Researcher: What surface does the binder cover? The target is a DUF1320 domain-containing protein from Oscillospiraceae, possibly just one domain of it, and the binder is a 68-residue minibinder.

Target: MSCWEVKDYLGELTDISAYKEEEILPLCRSCIKEIDSRLKPDADREDFRVIAAAAGLAYYKLALKKSSLESEPSITSFKAGDVSIEQDSKTVEDFLERAKDFYDKKSADIIPLCKDDSFAFNQIKVM

Starting design: SIIKMIRRNYKKFIKKFRKLNKDFGFDLPIKEFKLAYKLGDDEIVEDFYKYVLKFAKKSGLEDFLKIN

Modelled complex:
Amino acid sequence: MSCWEVKDYLGELTDISAYKEEEILPLCRSCIKEIDSRLKPDADREDFRVIAAAAGLAYYKLALKKSSLESEPSITSFKAGDVSIEQDSKTVEDFLERAKDFYDKKSADIIPLCKDDSFAFNQIKVM
Amino acid sequence: SIIKMIRRNYKKFIKKFRKLNKDFGFDLPIKEFKLAYKLGDDEIVEDFYKYVLKFAKKSGLEDFLKIN
Repeated sequence: MSCWEVKDYLGELTDISAYKEEEILPLCRSCIKEIDSRLKPDADREDFRVIAAAAGLAYYKLALKKSSLESEPSITSFKAGDVSIEQDSKTVEDFLERAKDFYDKKSADIIPLCKDDSFAFNQIKVM
Repeated sequence: SIIKMIRRNYKKFIKKFRKLNKDFGFDLPIKEFKLAYKLGDDEIVEDFYKYVLKFAKKSGLEDFLKIN
């Protein structure tokens, strides 16, 4: 499982062109390590469900980071000159809910591949 | 090791990756790979080779990536 594969999938889920590569690729690799730690030793790491779960985790972590940044400081530079502007707080909430929903579904898809107790108490840490 | 092979043959691999894009339509993110190489992100650089190898195997082009 390659972080470049996870990045490709993440780019299908959301526009990542605005992010620096030095942010995205380490995020994708971190998400791979987190998913891998939950897998049974003999699980196929090339199973597309595993790749999708890692991408979903990366997507959710991006949404959490966006939500944190846009709710705290006044980011007026993002409000100026944009043609398709909606309410930023509602748009961020919708983005976060979509990302969480996607990750929850993909996380459920890999349950058969995971260690029996790996989902007993999982928390997502924002990096 | 993969990273040592890549370092010894960096210019050759860049040419191979460009040719895979030009002649075989792989659409590889070579600029991003060069940045990762410059920054010394060895794990990300090794992951790129594995990523390219996966596409090459699917296309019957695995031998194209051999350095010999």

Modeller: It covers a mostly helical patch where the target's Trp4, Leu25 and Pro26 offer nonpolar surface. Around them lie acidic Glu5, Asp8, Glu21, Glu22 and Glu46, and basic Arg29 and Lys33. All structures and changes in binding described here are computed, not measured.

Researcher: What does p.Glu32Thr do in the binder's second helix?

Modeller: Computed binding goes down sharply. Glu32 lies against the target's Trp4 and Glu21, despite sharing the latter's charge. The variant has no reliable pose, but threonine may be too short to preserve that packing.

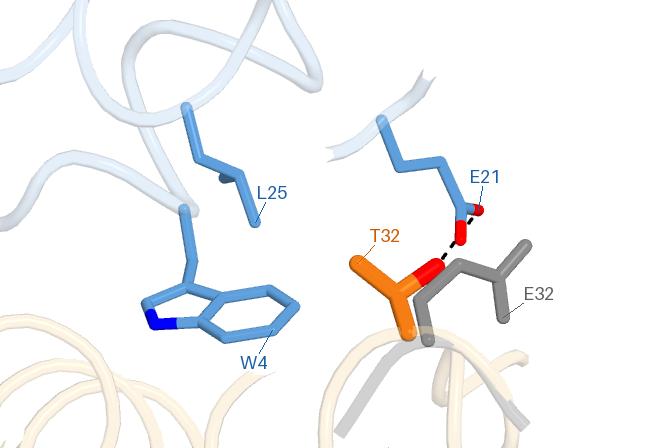
Substitution p.Glu32Thr near target Trp4, Glu21 and Leu25, with the old side chain gray, the new one orange and target residues blue. The close-ups each come from a single predicted structure, whose polar contacts are dashed; a bond that most other predictions lack is treated as absent in the text.

Researcher: And p.Tyr51Phe, in the third helix?

Modeller: It is a poorer predicted binder. Tyr51 rests on the target's Trp4, Glu5 and Asp8, hydrogen bonding to Asp8. Phenylalanine's placement is uncertain, but it lacks the hydroxyl that probably makes this bond.

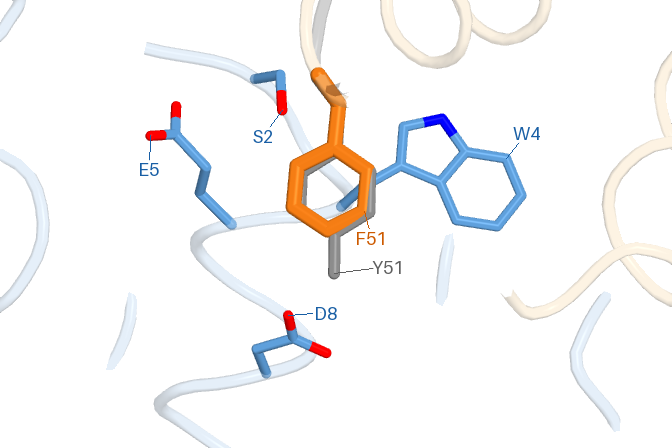
Substitution p.Tyr51Phe beside target Ser2, Trp4, Glu5 and Asp8.

Researcher: How does p.Glu32Leu fare?

Modeller: Predicted affinity is much lower, and the pose is unresolved. Leucine removes the like charge near the target's Glu21 and offers a nonpolar partner for Trp4, yet that apparently cannot replace glutamate.

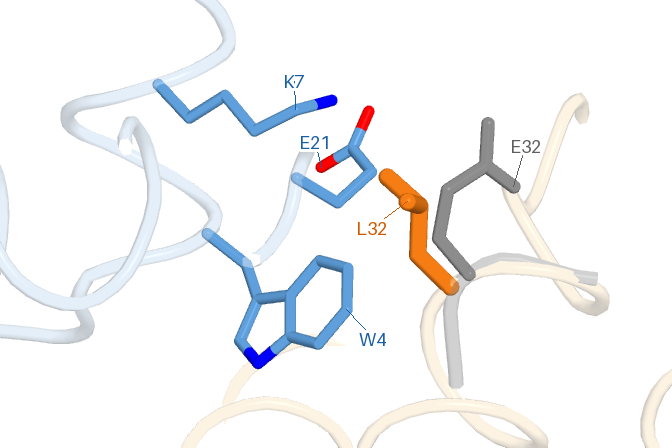
Substitution p.Glu32Leu laid onto the earlier design's pose, with target Trp4, Lys7 and Glu21.

Researcher: What about p.Glu43Lys, in the third helix?

Modeller: The modelled interface deteriorates greatly. Glu43 forms salt bridges with the target's Arg29 and Lys33. No dependable pose emerges, but reversing the charge would be expected to turn attraction into repulsion.

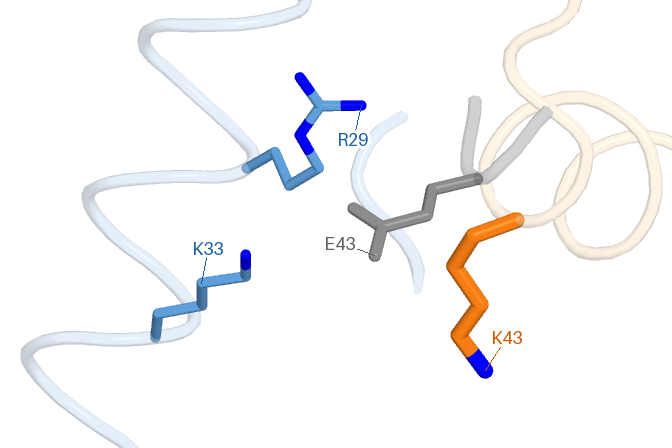
Substitution p.Glu43Lys with target Arg29 and Lys33.

Researcher: What follows from p.Phe33Leu, in the second helix?

Modeller: Computed binding goes down, with no trustworthy pose. The binder's Phe33 only grazes the target's Trp4, so direct contacts explain little. The ring may support the binder's own fold.

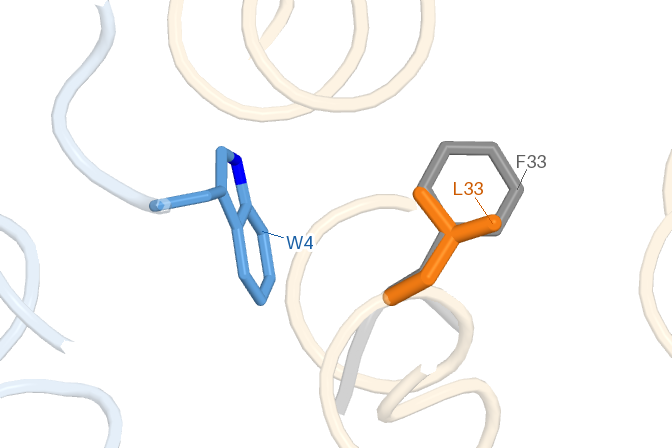
Substitution p.Phe33Leu near target Trp4.

Researcher: And p.Asp47Gln, in the third helix?

Modeller: Predicted affinity is lower. Asp47 packs against the target's Ser2 and Cys3, makes hydrogen bonds involving backbone with both, and forms a salt bridge with Arg29. Glutamine cannot be placed with confidence, but being longer and neutral, it probably fits this network less well.

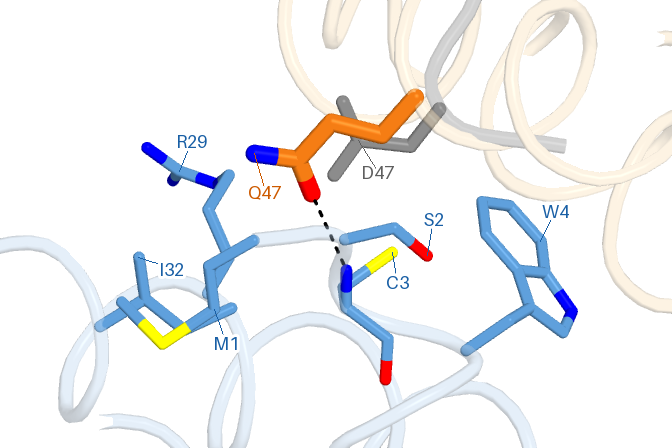
Substitution p.Asp47Gln among target Met1, Ser2, Cys3, Trp4, Arg29 and Ile32.

Researcher: What happens with p.Lys54Asp, further along that helix?

Modeller: This design is a far poorer predicted binder. Lys54 pairs with the target's Glu5 and Glu46. The new arrangement is uncertain, though aspartate would bring negative charge to an already acidic spot.

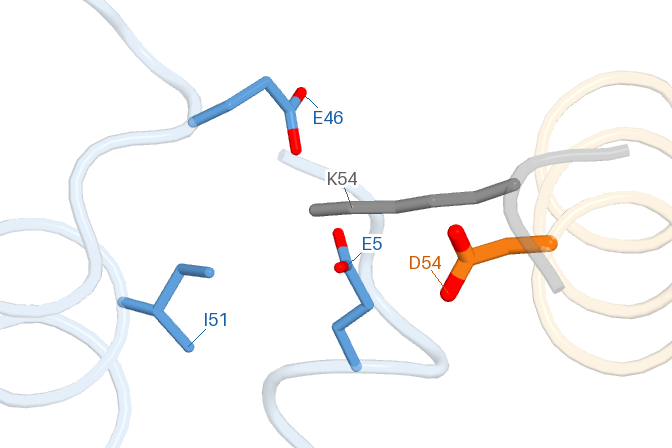
Substitution p.Lys54Asp with target Glu5, Glu46 and Ile51.

Researcher: How about p.Glu43Phe?

Modeller: The modelled interface deteriorates, and no pose is convincing. A neutral ring cannot form salt bridges with the target's Arg29 and Lys33. It costs less than lysine, perhaps because it adds no repulsion.

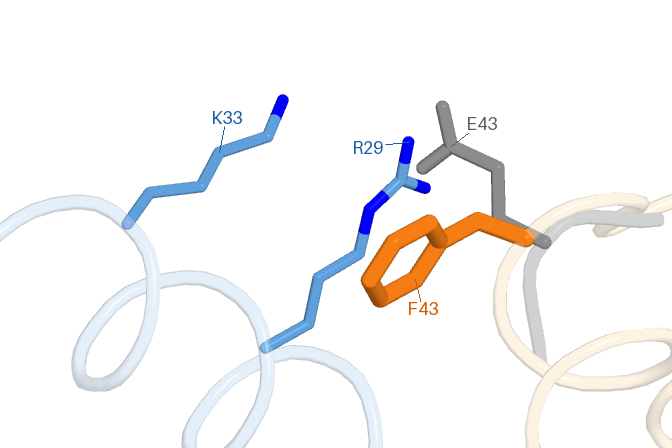
Substitution p.Glu43Phe facing target Arg29 and Lys33.

Researcher: What does p.Asp47Ser give?

Modeller: Computed binding goes down steeply, without a settled pose. Like glutamine, serine lacks the charge to pair with the target's Arg29, and it may also be too short to reach the backbone of Cys3.

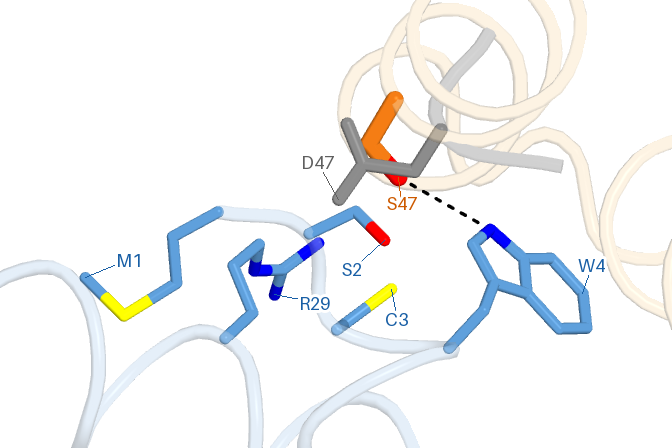
Substitution p.Asp47Ser beside target Met1, Ser2, Cys3, Trp4 and Arg29.

Researcher: And p.Glu32Tyr?

Modeller: Predicted affinity is far lower, and the pose is again doubtful. Small, aliphatic and aromatic replacements all fall short, suggesting that glutamate's charge or flexibility matters. Its contacts with the target's Trp4 and Glu21 do not reveal why. The starting sequence remains the working design.

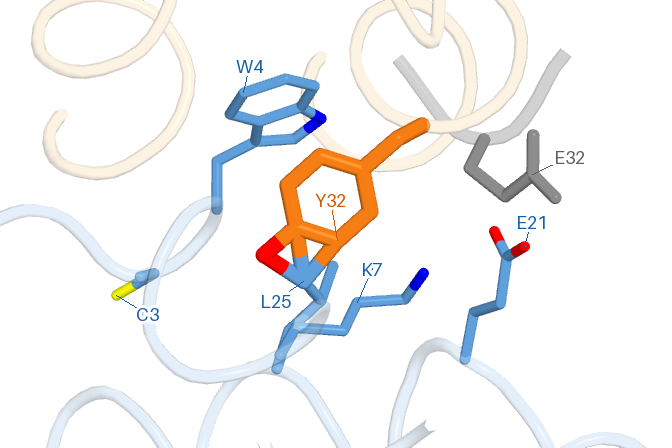
Substitution p.Glu32Tyr with target Cys3, Trp4, Lys7, Glu21 and Leu25.

Researcher: What comes of p.Ala36Phe, in the second helix?

Modeller: The modelled interface improves greatly. Ala36 has no consistent contact with the target, whereas phenylalanine lies against Trp4, Glu21, Glu22, Leu25 and Pro26. The ring probably fills unused space and buries nonpolar surface. Meanwhile the target's Arg29 switches its salt bridge from the binder's Asp47 to Asp41 and gains contact with the binder's Ile44. This becomes the working design.

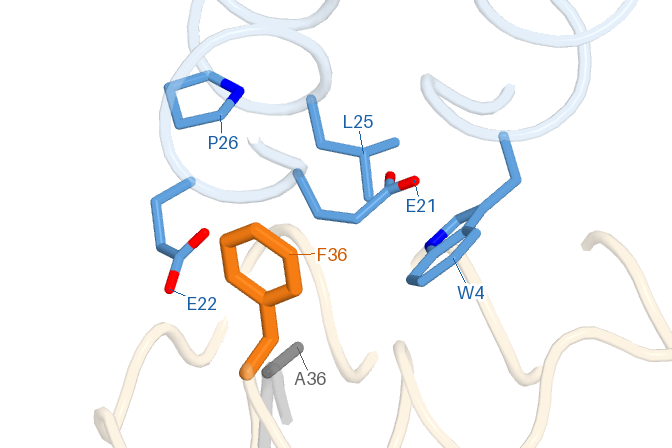
Substitution p.Ala36Phe among target Trp4, Glu21, Glu22, Leu25 and Pro26.

Researcher: On that background, what does p.Tyr51Arg do?

Modeller: It makes a much poorer predicted binder, with no reliable pose. Arginine might complement the target's Glu5 and Asp8, but it gives up the aromatic ring against Trp4. Taken with the phenylalanine result, this suggests that both ring and hydroxyl matter.

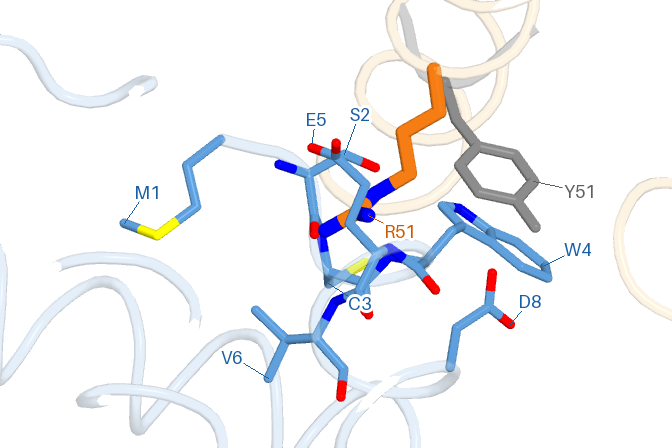
Substitution p.Tyr51Arg laid onto the earlier design's pose, with target Met1, Ser2, Cys3, Trp4, Glu5, Val6 and Asp8.

Researcher: What about p.Leu35Lys, in the second helix?

Modeller: Computed binding goes up substantially. Leu35 merely rests on the target's Glu22. Lysine keeps that contact and adds a salt bridge, which likely accounts for the gain. The target's Arg29 also returns to the binder's Asp47, leaving Asp41 and Ile44. The working design now carries p.Leu35Lys+p.Ala36Phe.

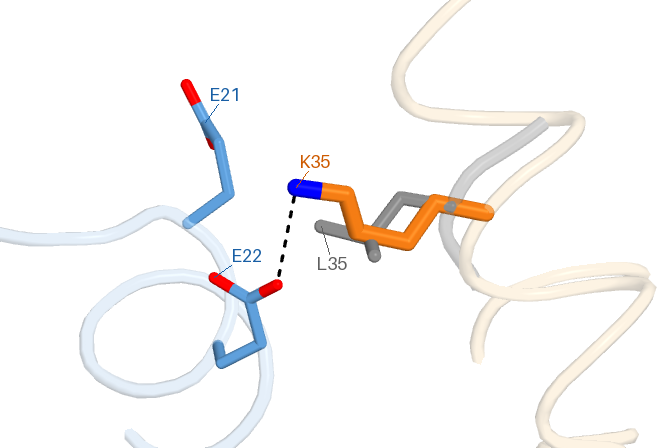
Substitution p.Leu35Lys next to target Glu21 and Glu22.

Researcher: How does p.Phe33Leu behave in this setting?

Modeller: Predicted affinity is lower here too. Either side chain only brushes the target's Trp4, while the binder's Asp47 loses its packing against the target's Arg29. That hints at an indirect effect through the binder's shape.

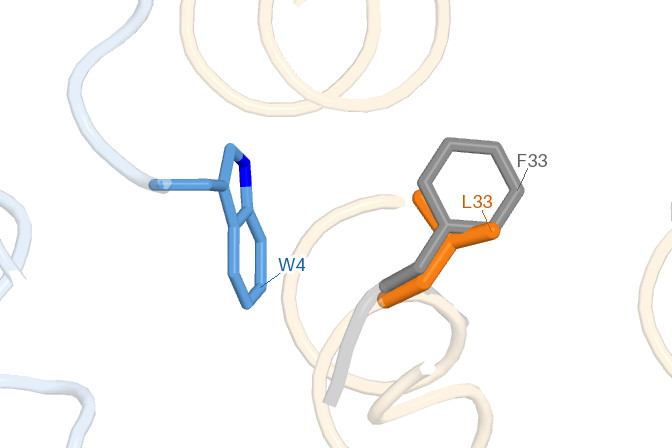
Substitution p.Phe33Leu and target Trp4.

Researcher: And p.Phe48Ile, in the third helix?

Modeller: The modelled interface deteriorates badly. Phe48 sits against the target's Trp4. Isoleucine yields no clear pose. Although hydrophobic, it probably cannot reproduce the ring's broad, flat contact.

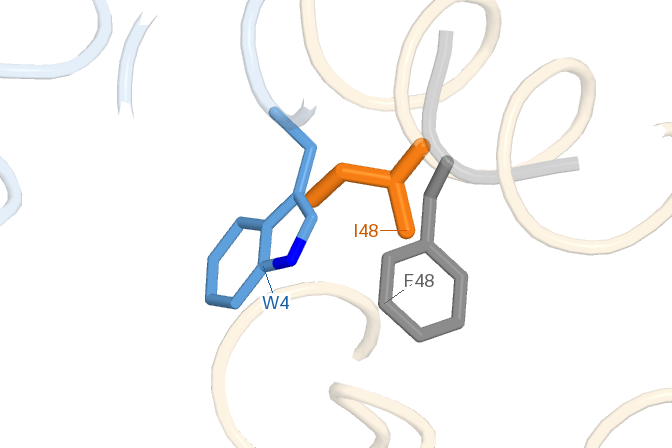
Substitution p.Phe48Ile beside target Trp4.

Researcher: What does p.Phe48Val do?

Modeller: Computed binding goes down heavily, and the pose is uncertain. Valine is smaller still and may leave a gap beside the target's Trp4. Like isoleucine, it also suits a helix less well.

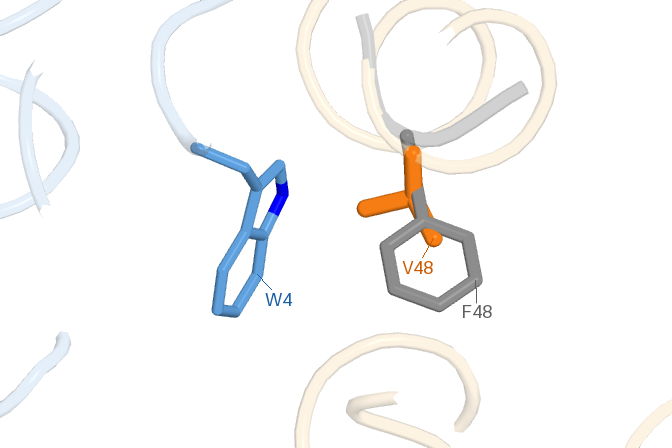
Substitution p.Phe48Val near target Trp4.

Researcher: How does p.Asp47Gly turn out?

Modeller: Predicted affinity is much lower. Glycine keeps the backbone hydrogen bond to the target's Ser2 but loses the packing, the bond to Cys3 and the salt bridge with Arg29. That arginine turns to the binder's Asp41 and Ile44, and the binder's Phe36 loses contact with the target's Trp4. The aspartate side chain thus seems to help position the wider interface.

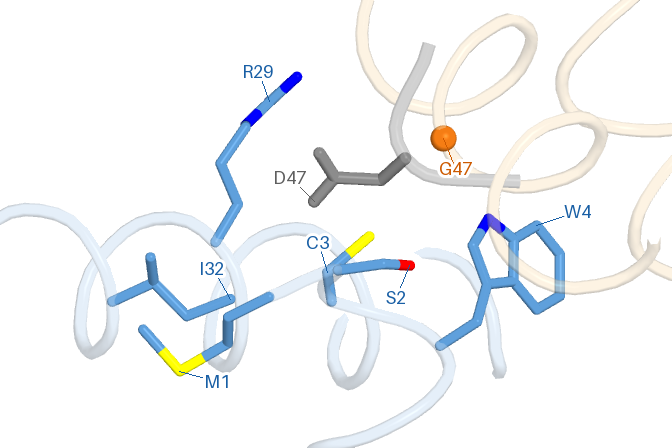
Substitution p.Asp47Gly among target Met1, Ser2, Cys3, Trp4, Arg29 and Ile32.

Researcher: And p.Phe48Arg?

Modeller: The design is a far poorer predicted binder and has no credible pose. Arginine has length, but would put a charge where phenylalanine meets the target's Trp4. As with isoleucine and valine, losing the aromatic ring is the likely cause.

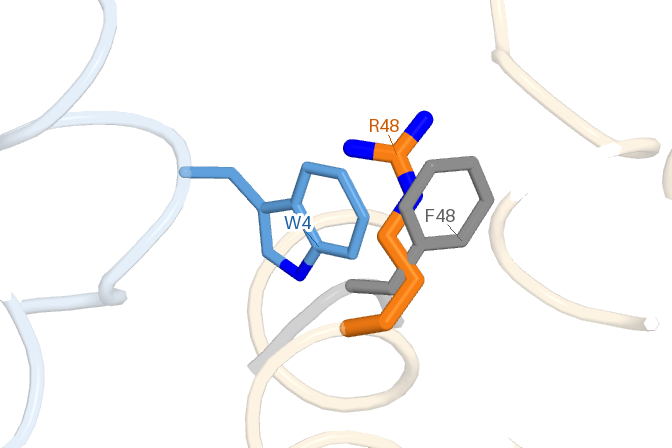
Substitution p.Phe48Arg with target Trp4.

Researcher: Which design is best overall?

Modeller: The one carrying p.Leu35Lys+p.Ala36Phe. Its predicted affinity is far higher than that of the start, and its interface is modelled with confidence.

Final design: SIIKMIRRNYKKFIKKFRKLNKDFGFDLPIKEFKKFYKLGDDEIVEDFYKYVLKFAKKSGLEDFLKIN

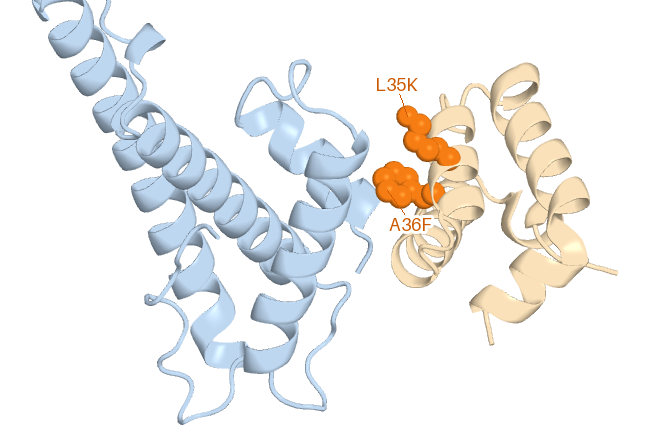
The whole final complex, with the target pale blue, the binder pale orange and the side chains of p.Leu35Lys+p.Ala36Phe as orange spheres.

Researcher: So what does this target want from a binder?

Modeller: The predictions favor enclosing the target's Trp4 with the binder's aromatic Phe36, Phe48 and Tyr51, with Phe36 also covering the target's Leu25 and Pro26, and Tyr51 hydrogen bonding to its Asp8. The binder's Pro29 and Ile44 also touch that tryptophan, though neither is varied here.

Around this core, they favor complementary charges. The binder's Lys35 meets the target's Glu22, and its Lys54 meets Glu5 and Glu46. Its Glu43 pairs with the target's Lys33, while its short, acidic Asp47 links the target's Arg29 and the backbone of Cys3.

They argue against reversing the charge at binder position 43 or 54, neutralizing 43 or 47, and giving up the ring at 48 or the ring or hydroxyl at 51. They also favor keeping the binder's Glu32 and Phe33, even though their contacts alone make them look replaceable.